Designing a minibinder against a flavodoxin family protein

A surface that is partly polar and partly greasy poses an awkward chemical problem. Its hydroxyls and backbone amides need well-placed partners in exchange for the water they give up, while its aliphatic and aromatic side chains need a matching shape. The site studied here, on a flavodoxin family protein from Negativicutes, presented both kinds of surface to a 66-residue minibinder. All structures and effects on binding were computed, with each verdict reflecting how a structure prediction model judged the interface, and nothing was measured.

Target sequence: MKTLVVYSSLTGNTKQVAQAIFKSLPEGTKLVAVEDLSTNLTDYDLVFVGFWVDRGTADKKAANLLAQLPNKKVALFATLGAYPDSEHAQNSLDNAAALLPEGSVVVNSFICQGKIAKSLAESFKKYPAGHPHAMTPERIAKHQEASKHPDEQDFKKAAEFAKQTYALVKGTINE

Starting binder: MKKYSENDPEYIKLRNKVLRLAKEGKVKEIMELDRKHPDLFEKFMELVDAGQITEEEFEEGVRKGR

Here is the predicted structure of the unmutated complex.
Amino acid sequence: MKTLVVYSSLTGNTKQVAQAIFKSLPEGTKLVAVEDLSTNLTDYDLVFVGFWVDRGTADKKAANLLAQLPNKKVALFATLGAYPDSEHAQNSLDNAAALLPEGSVVVNSFICQGKIAKSLAESFKKYPAGHPHAMTPERIAKHQEASKHPDEQDFKKAAEFAKQTYALVKGTINE
Amino acid sequence: MKKYSENDPEYIKLRNKVLRLAKEGKVKEIMELDRKHPDLFEKFMELVDAGQITEEEFEEGVRKGR
């Protein structure tokens, strides 16, 4: 089964996840950054498309690719700042899936946290105590958790996602 | 109180300016934008609290907020 892993990454978060996915897939699988993609994708049975969440959808480079993938079985993977089980995470995956042309289908998806901007959190720490926008304990805890990601458990889950997706698609081809 | 989408040009302009000031450590100027543009800044804080400003969005915003 001919499989491609393509990713759009600005700071390396999504690239790390793509590498974990790629490493878990059979020999002969290709890994490519979206900006280096130059081949006809007609021959691929399964395409993993990775993106960072930009304002509730795929980032622009990944979005442009998704819009050009007719008649494909696609697996989405993404990084975002919010918790991966949040409404924002699910909406972002749904909005990315909606970019696919007719005849293409999302067969599975995976999302995990990427690193939140530390410099921004540091600025709000300097706000006076009691200011509505000062760093509250809840805000601090959320930023601390996000700063750990993507981590080894995220990579393990991404690898499991990739193996499950490959087996699912291979099973449908044999039926 | 005006509600803004995250794709509103006025919001994006404010966001990118705040991100640039944050990278430069200019907290006092960020607080002035907070005071002067309360509705836009509330939208920004809503997205910050939702965890939607990653390192990737931060660096992209800084680049565009020059």
């Amino acid at each position: 089964m001919k499989t491609l892993v393509v990713y759009s990454s600005l700071t390396g978060n999504t690239k790390q996840v793509a590498q974990a996915i790629f490493k878990s897939l059979p020999e002969g699988t290709k890994l490519v950054a979206v900006e280096d993609l130059s081949t006809n994708l007609t021959d691929y049975d399964l395409v993993f498309v990775g993106f960072w969440v930009d304002r509730g959808t795929a980032d622009k480079k990944a979005a442009n690719l998704l819009a050009q993938l007719p008649n494909k079985k696609v697996a989405l993977f993404a990084t975002l700042g919010a918790y991966p089980d949040s409404e924002h995470a699910q909406n972002s995956l749904d909005n990315a899936a909606a970019l696919l042309p007719e005849g293409s289908v999302v067969v599975n998806s995976f999302i995990c946290q990427g690193k939140i901007a530390k410099s921004l959190a540091e600025s709000f720490k300097k706000y006076p105590a009691g200011h509505p926008h000062a760093m509250t304990p809840e805000r601090i805890a959320k930023h601390q958790e996000a700063s750990k990601h993507p981590d080894e458990q995220d990579f393990k889950k991404a690898a499991e996602f990739a193996k499950q997706t490959y087996a699912l698609v291979k099973g449908t081809i044999n039926e | 109180m005006k509600k803004y989408s995250e794709n509103d040009p006025e919001y994006i302009k404010l966001r990118n300016k705040v991100l640039r000031l944050a990278k430069e450590g200019k907290v006092k100027e960020i607080m002035e934008l907070d005071r002067k543009h309360p509705d836009l800044f509330e939208k920004f804080m809503e997205l910050v609290d939702a965890g939607q400003i990653t390192e990737e969005e931060f660096e992209e915003g800084v680049r565009k907020g020059r």

In the starting model, the binder's first three helices lay against the target's Leu120, Phe124 and Tyr127. A loop and the fourth helix continued toward the target's Trp52 and its polar loop around Thr11. Each variant was made from the running best, initially this design, and compared with it.

The variant p.Leu19Met+p.Glu59Gln ranked lower and was set aside. The binder's Leu19 had rested on target Leu120, while Glu59 only grazed target Thr11. Methionine is more flexible than leucine and glutamine lacks glutamate's charge, but the new complex could not be placed reliably, so neither difference could be tied to the result.

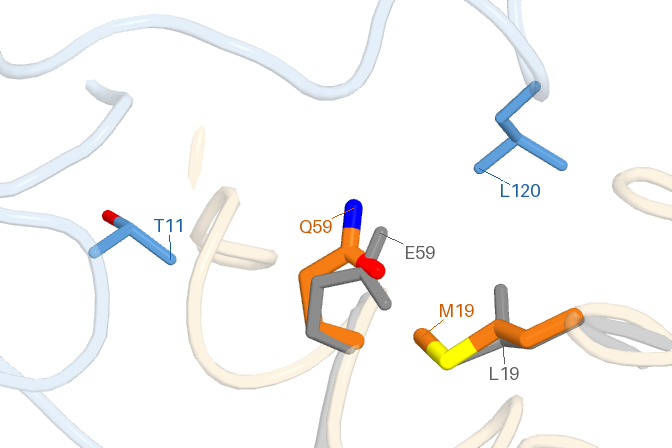
The p.Leu19Met+p.Glu59Gln variant laid onto the earlier pose near target Thr11 and Leu120, with old side chains gray, new ones orange and target residues blue. These views use one predicted model apiece and draw its polar contacts as dashes; some don't hold up in repeat predictions, and the text doesn't count them.

With p.Glu55Pro, predicted affinity decreased, and the change was dropped. Binder Glu55, at the start of the fourth helix, had lain against target Lys115 and shared a backbone-to-backbone hydrogen bond with it. Proline has no amide hydrogen and restricts the backbone, so it may have disrupted that pairing, although no dependable pose emerged to show this.

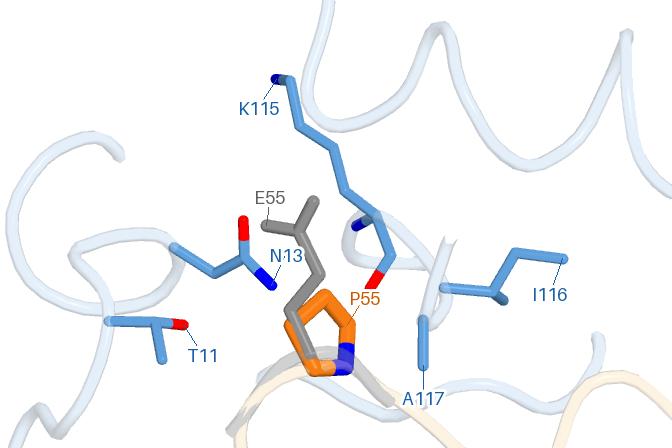
The p.Glu55Pro change with target Thr11, Asn13, Lys115, Ile116 and Ala117.

The pair p.Phe41Met+p.Met45Phe ranked about level with the running best, which stayed in place. Both positions, in the binder's third helix, had contacted target Phe124 and His133. Afterward Met41 only brushed His133, while Phe45 covered both and reached Tyr127. Moving the ring one helical turn may have traded packing at one position for packing at the other.

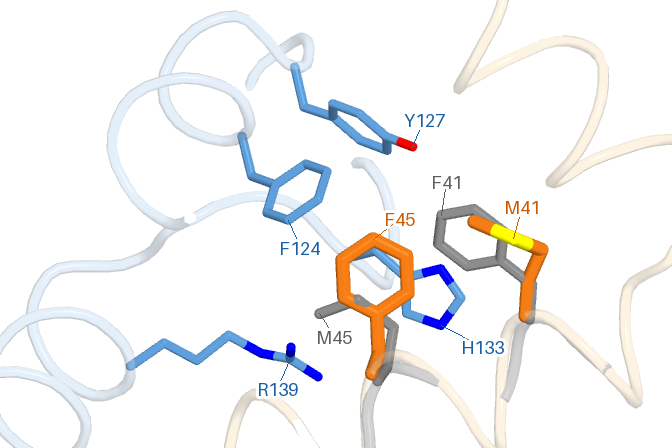
The p.Phe41Met+p.Met45Phe changes near target Phe124, Tyr127, His133 and Arg139, with the old binder laid onto the new pose.

Next, p.Ala22Pro+p.Val48Pro was expected to hurt and was not kept. Binder Ala22, in the first helix, had sat against target Leu120, and Val48, in the third, had lightly touched Leu120 and His143. No trustworthy pose was found. Proline interrupts a helix's hydrogen bonding, so either change could have distorted the scaffold.

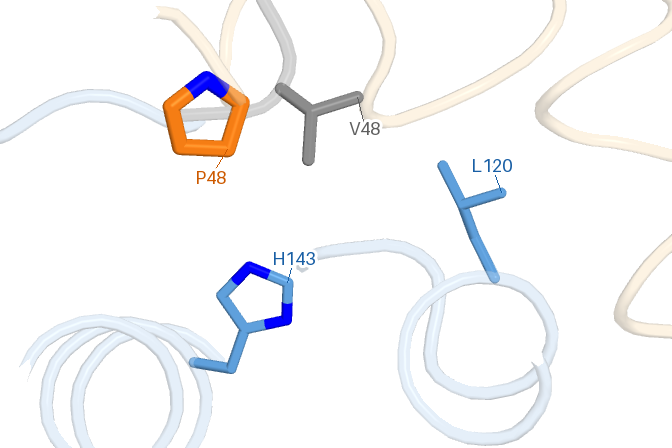
The p.Val48Pro change near target Leu120 and His143, with the variant laid onto the earlier pose.

The change p.Glu57Asn ranked higher and became the running best. Binder Glu57 had packed against target Trp52, but held its negative charge near target Asp54. Asn57 kept the tryptophan contact and added a hydrogen bond to the backbone of target Val53, while neighboring binder Glu56 settled against target Ser9. The short, neutral amide probably helped both by relieving repulsion and by satisfying a backbone group.

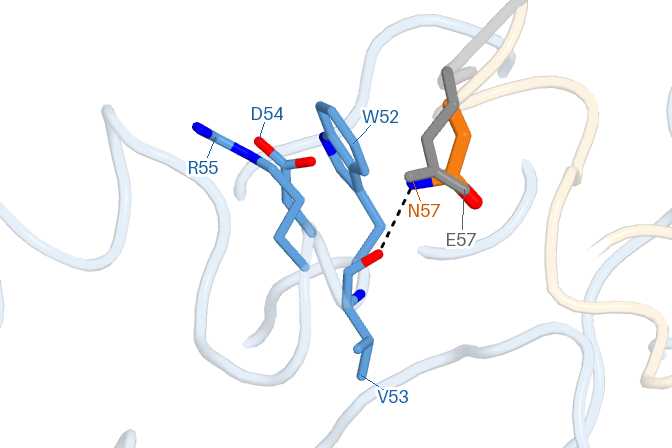
The p.Glu57Asn change with target Trp52, Val53, Asp54 and Arg55.

Predicted affinity was essentially unchanged by p.Glu6Lys+p.Met31Leu, so neither change was retained. Binder position 6 still touched target Arg55 despite the charge reversal, and Leu31 lay on target Tyr127 and Pro128 as methionine had. Farther away, binder Glu56 exchanged hydrogen bonds to target Ser9 and the Leu10 backbone for one to Asn13. Both changed positions appeared to have some latitude.

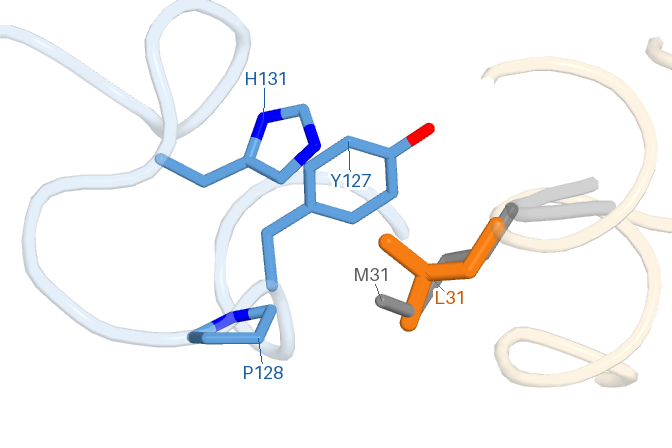
The p.Met31Leu change with target Tyr127, Pro128 and His131.

The variant p.Ala22Trp+p.Thr54Tyr ranked far lower and was discarded. Each change put a large ring where a small binder residue had met the target, Ala22 at Leu120 and the loop residue Thr54 at Leu80. Crowding at either place was plausible, but without a credible pose the cause remained open.

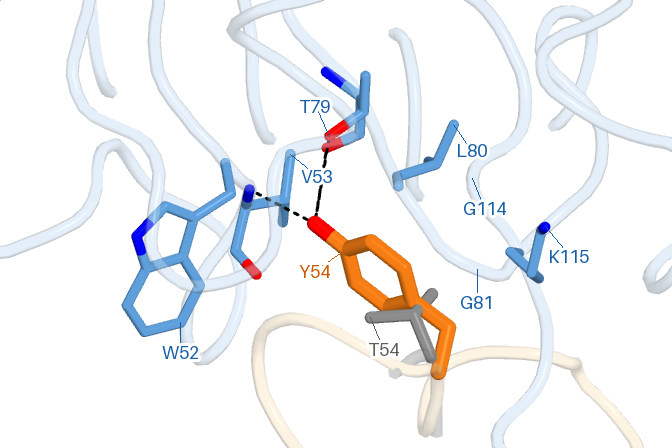
The p.Thr54Tyr change with target Trp52, Val53, Thr79, Leu80, Gly81, Gly114 and Lys115.

For p.Ile12Leu+p.Glu60Tyr, predicted affinity increased, and both changes entered the running best. Binder position 12 only skimmed target Arg55 before and after. In the fourth helix, Glu60 had touched target Trp52, whereas Tyr60 lay against both Trp52 and Leu10. An aromatic ring is a reasonable partner for those nonpolar side chains, but the paired changes did not establish that it caused the gain.

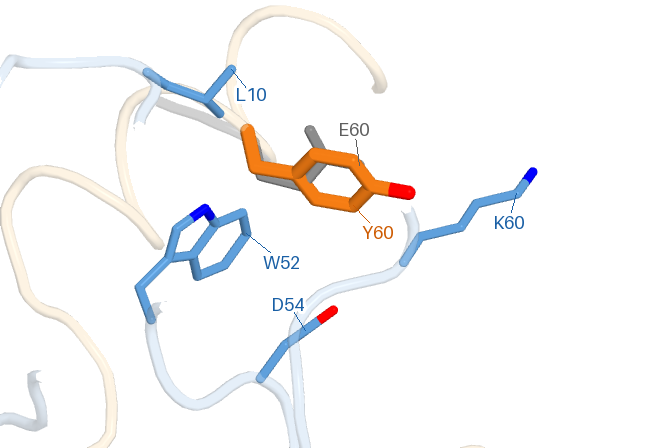
The p.Glu60Tyr change with target Leu10, Trp52, Asp54 and Lys60.

A large predicted loss of affinity followed p.Ala22Arg+p.Glu56Asp, which was rejected. Binder Glu56 had reached into the target's polar loop, hydrogen bonding to Ser9, Thr11 and Thr14 and to the backbone of Leu10, Thr11 and Thr14. Aspartate keeps the charge but is one methylene shorter, and may have fallen short of those partners. Arginine also brought bulk and charge to Ala22's place beside target Leu120. The pose was too uncertain to separate these explanations.

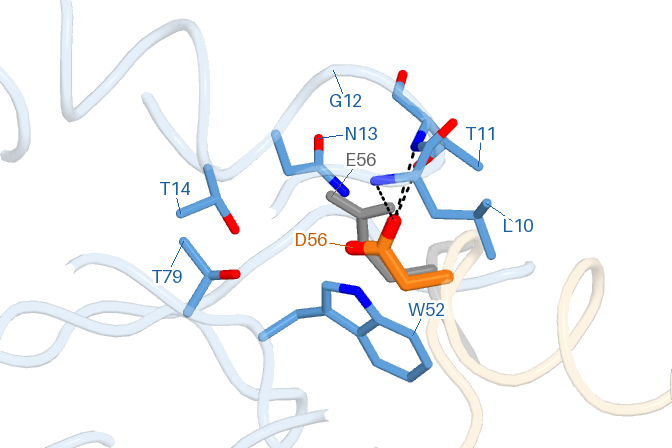
The p.Glu56Asp change with target Leu10, Thr11, Gly12, Asn13, Thr14, Trp52 and Thr79.

The combination p.Asp34Glu+p.Ala50Ser ranked lower and went no further. Asp34, in the binder's second helix, had hydrogen bonded to target Tyr127 and His133. The longer Glu34 kept only the histidine bond, and binder Ile30 lost its contact with Tyr127. Position 50 remained marginal to target Ala82. A poorer fit around the tyrosine was the likelier explanation, though the serine could not be excluded.

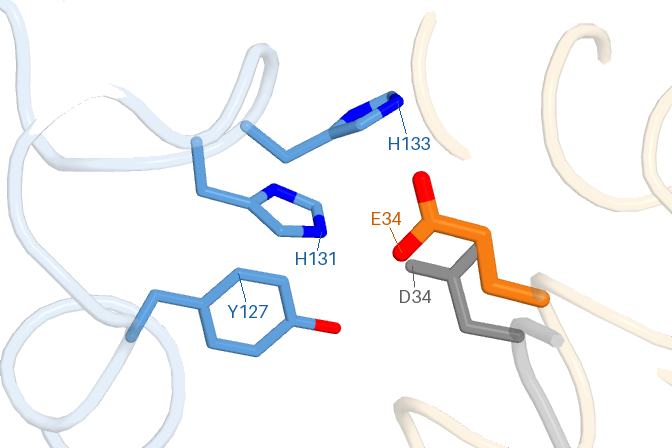
The p.Asp34Glu change with target Tyr127, His131 and His133.

Together, p.Glu6Arg+p.Met45Leu were expected to hurt considerably, and the running best stood. Binder position 6 left target Arg55 and hydrogen bonded to target His88. Leu45 still met target Phe124 and His133, but binder Ile30 slipped off Tyr127 and Phe41 off His133. Branched leucine may have unsettled packing that methionine supported, yet these shifts did not clearly explain so large a drop or which change produced it.

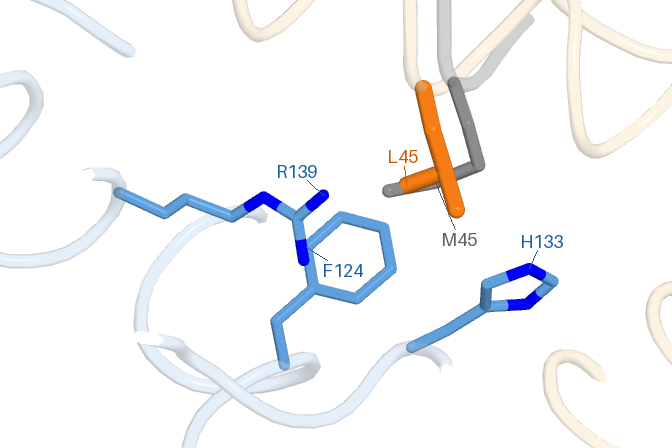
The p.Met45Leu change with target Phe124, His133 and Arg139.

On its own, p.Ile30Met decreased predicted affinity and was not adopted. Binder Ile30 had packed against target Tyr127, whereas Met30 lay against Ser123 and Phe124 instead. Binder Asp34 also lost its hydrogen bond to Tyr127. Compact isoleucine seemed to support an arrangement around the tyrosine that the longer chain did not.

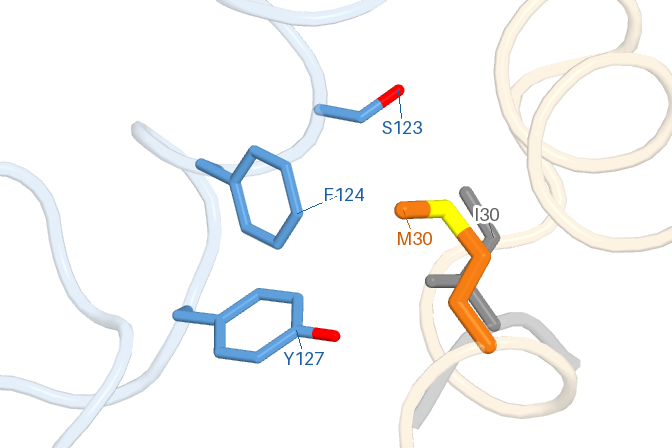
The p.Ile30Met change with target Ser123, Phe124 and Tyr127.

The variant p.Gln52Tyr+p.Thr54Asp ranked higher and took over as the running best. In the binder's loop, Gln52 had leaned on target His88. Tyr52 kept that contact, hydrogen bonded to the histidine and reached target Arg55, while binder Asp54 touched target Leu80 as threonine had. Binder Gly51 also made a backbone hydrogen bond with target Ala82. Tyrosine offers both a flat face and a hydroxyl, and aspartate can stabilize the start of a helix, so either might have contributed.

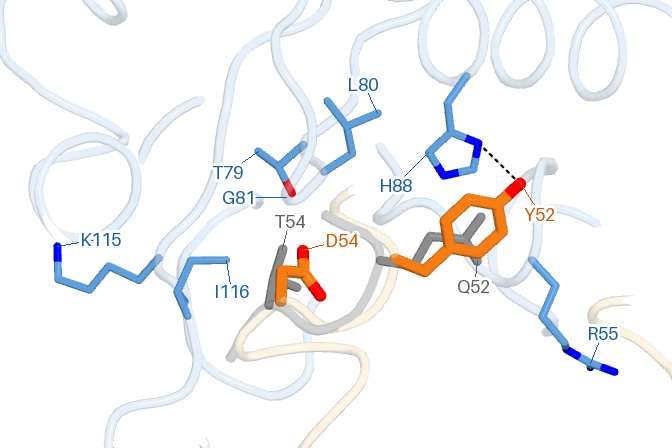
The p.Gln52Tyr+p.Thr54Asp changes with target Arg55, Thr79, Leu80, Gly81, His88, Lys115 and Ile116.

With p.Lys23Arg+p.Ile30Phe, the design ranked lower, and both changes were left behind. Binder position 23 stayed at the fringe of target Ser119. Phe30 spread across target Leu120, Ser123, Phe124 and Tyr127, but binder Val27 lost Tyr127 and Phe44 lost Phe124. The ring apparently gained contacts at its neighbors' expense, consistent with the methionine result in suggesting that isoleucine suited this space.

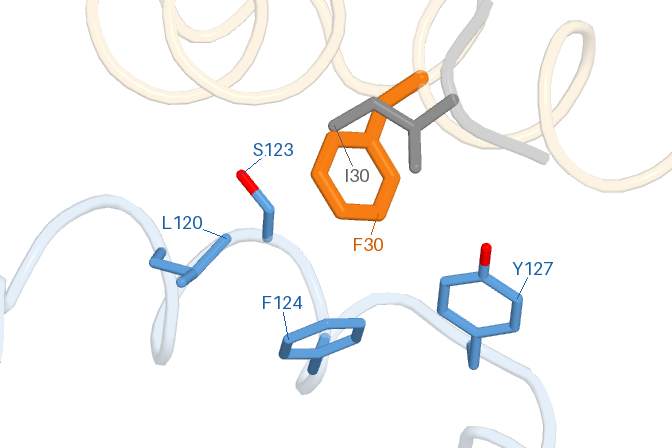
The p.Ile30Phe change with target Leu120, Ser123, Phe124 and Tyr127.

Predicted affinity rose with p.Leu19Tyr+p.Val48Trp, making it the new running best. Binder Tyr19 rested on target Leu120 as leucine had. Where Val48 had scarcely reached Leu120, Trp48 packed against target Leu120, Ala121, Phe124 and His143. Binder Tyr52 gave up target Arg55 and Ile53 gave up Leu120, while Ala22 gained Ser119. The indole probably filled underused space, although its contribution was not isolated from that of Tyr19.

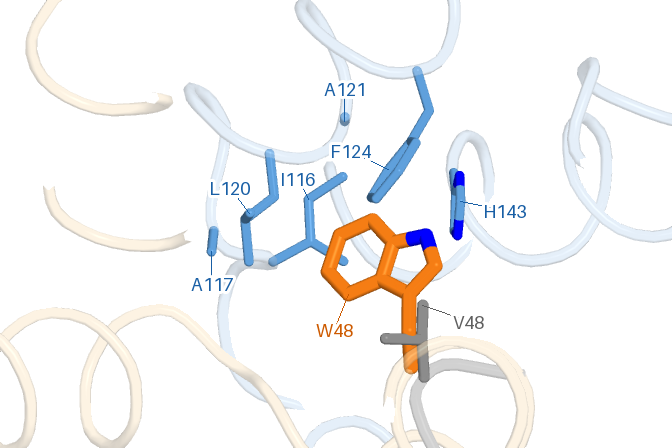
The p.Val48Trp change with target Ile116, Ala117, Leu120, Ala121, Phe124 and His143.

The pair p.Asn16Arg+p.Tyr60Glu was expected to make little difference and was not carried forward. Binder position 16 had no consistent target contact in either form. The restored Glu60 touched target Leu10 and Trp52 just as tyrosine had, although it placed a negative charge near target Asp54. This weakened the case that position 60 needed a ring, unless Arg16 compensated in some unseen way.

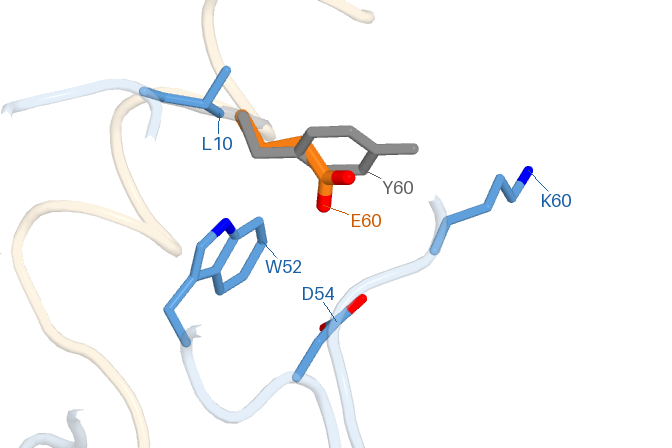
The p.Tyr60Glu change with target Leu10, Trp52, Asp54 and Lys60.

The change p.Phe58Met ranked about the same, so phenylalanine stayed. Binder Phe58 had packed against target Ala117, Ser119 and Leu120, whereas Met58 only brushed Ala117 and Leu120. Binder Tyr19 picked up Ala117 and Arg63 reached target Leu10, which may have offset the thinner packing.

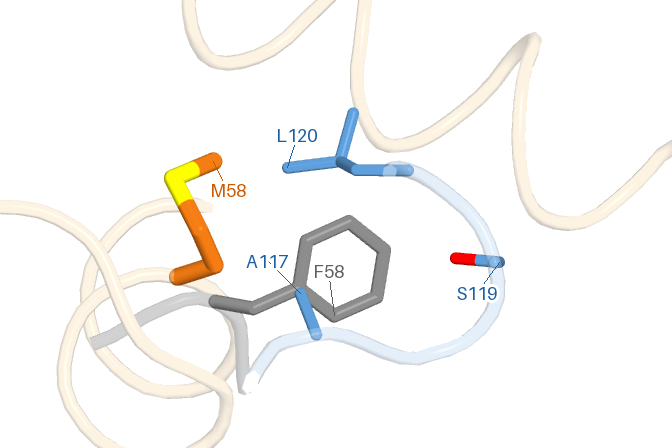
The p.Phe58Met change with target Ala117, Ser119 and Leu120.

The best design overall carried p.Ile12Leu+p.Leu19Tyr+p.Val48Trp+p.Gln52Tyr+p.Thr54Asp+p.Glu57Asn+p.Glu60Tyr. It ranked far higher than the start, and its interface was predicted with confidence.

Final binder: MKKYSENDPEYLKLRNKVYRLAKEGKVKEIMELDRKHPDLFEKFMELWDAGYIDEENFEYGVRKGR

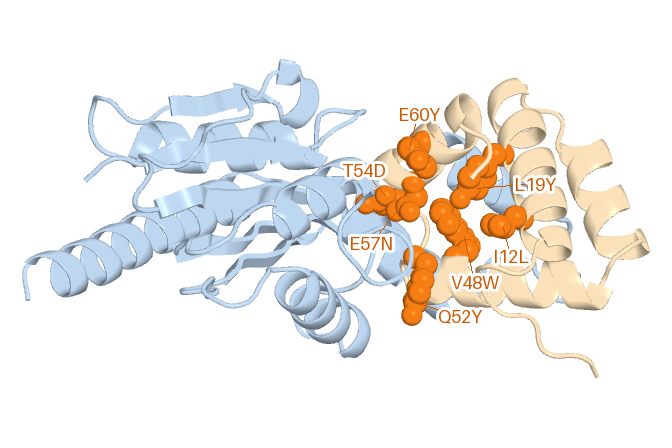
The final complex, with the target pale blue, the binder pale orange and side chains that differ from the start shown as orange spheres.

At the target's polar loop, the predictions favored keeping binder Glu56, with its reach to Ser9, Thr11 and the surrounding backbone, next to a residue 55 able to pair with the backbone of target Lys115. The most clearly isolated gain was neutral Asn57 in place of an acid near target Asp54. The favored binder loop had Tyr52 against target His88 and a small residue at 54, while the need for a ring at 58 or 60 was not established.

On the nonpolar face, the predictions favored a large aromatic at binder position 48, introduced alongside Tyr19, with hydrophobic residues at 41, 44 and 45 covering target Phe124. Around target Tyr127 they favored compact Ile30 and short, hydrogen-bonding Asp34. Binder Asp49 formed a salt bridge with target Arg139 but was never varied. The predictions argued against proline at 55 and against methionine or phenylalanine at 30. They also suggested avoiding helical prolines, replacements for Ala22, leucine at 45, tyrosine at 54 and a shorter acid at 56, though each of those was tried only alongside another change.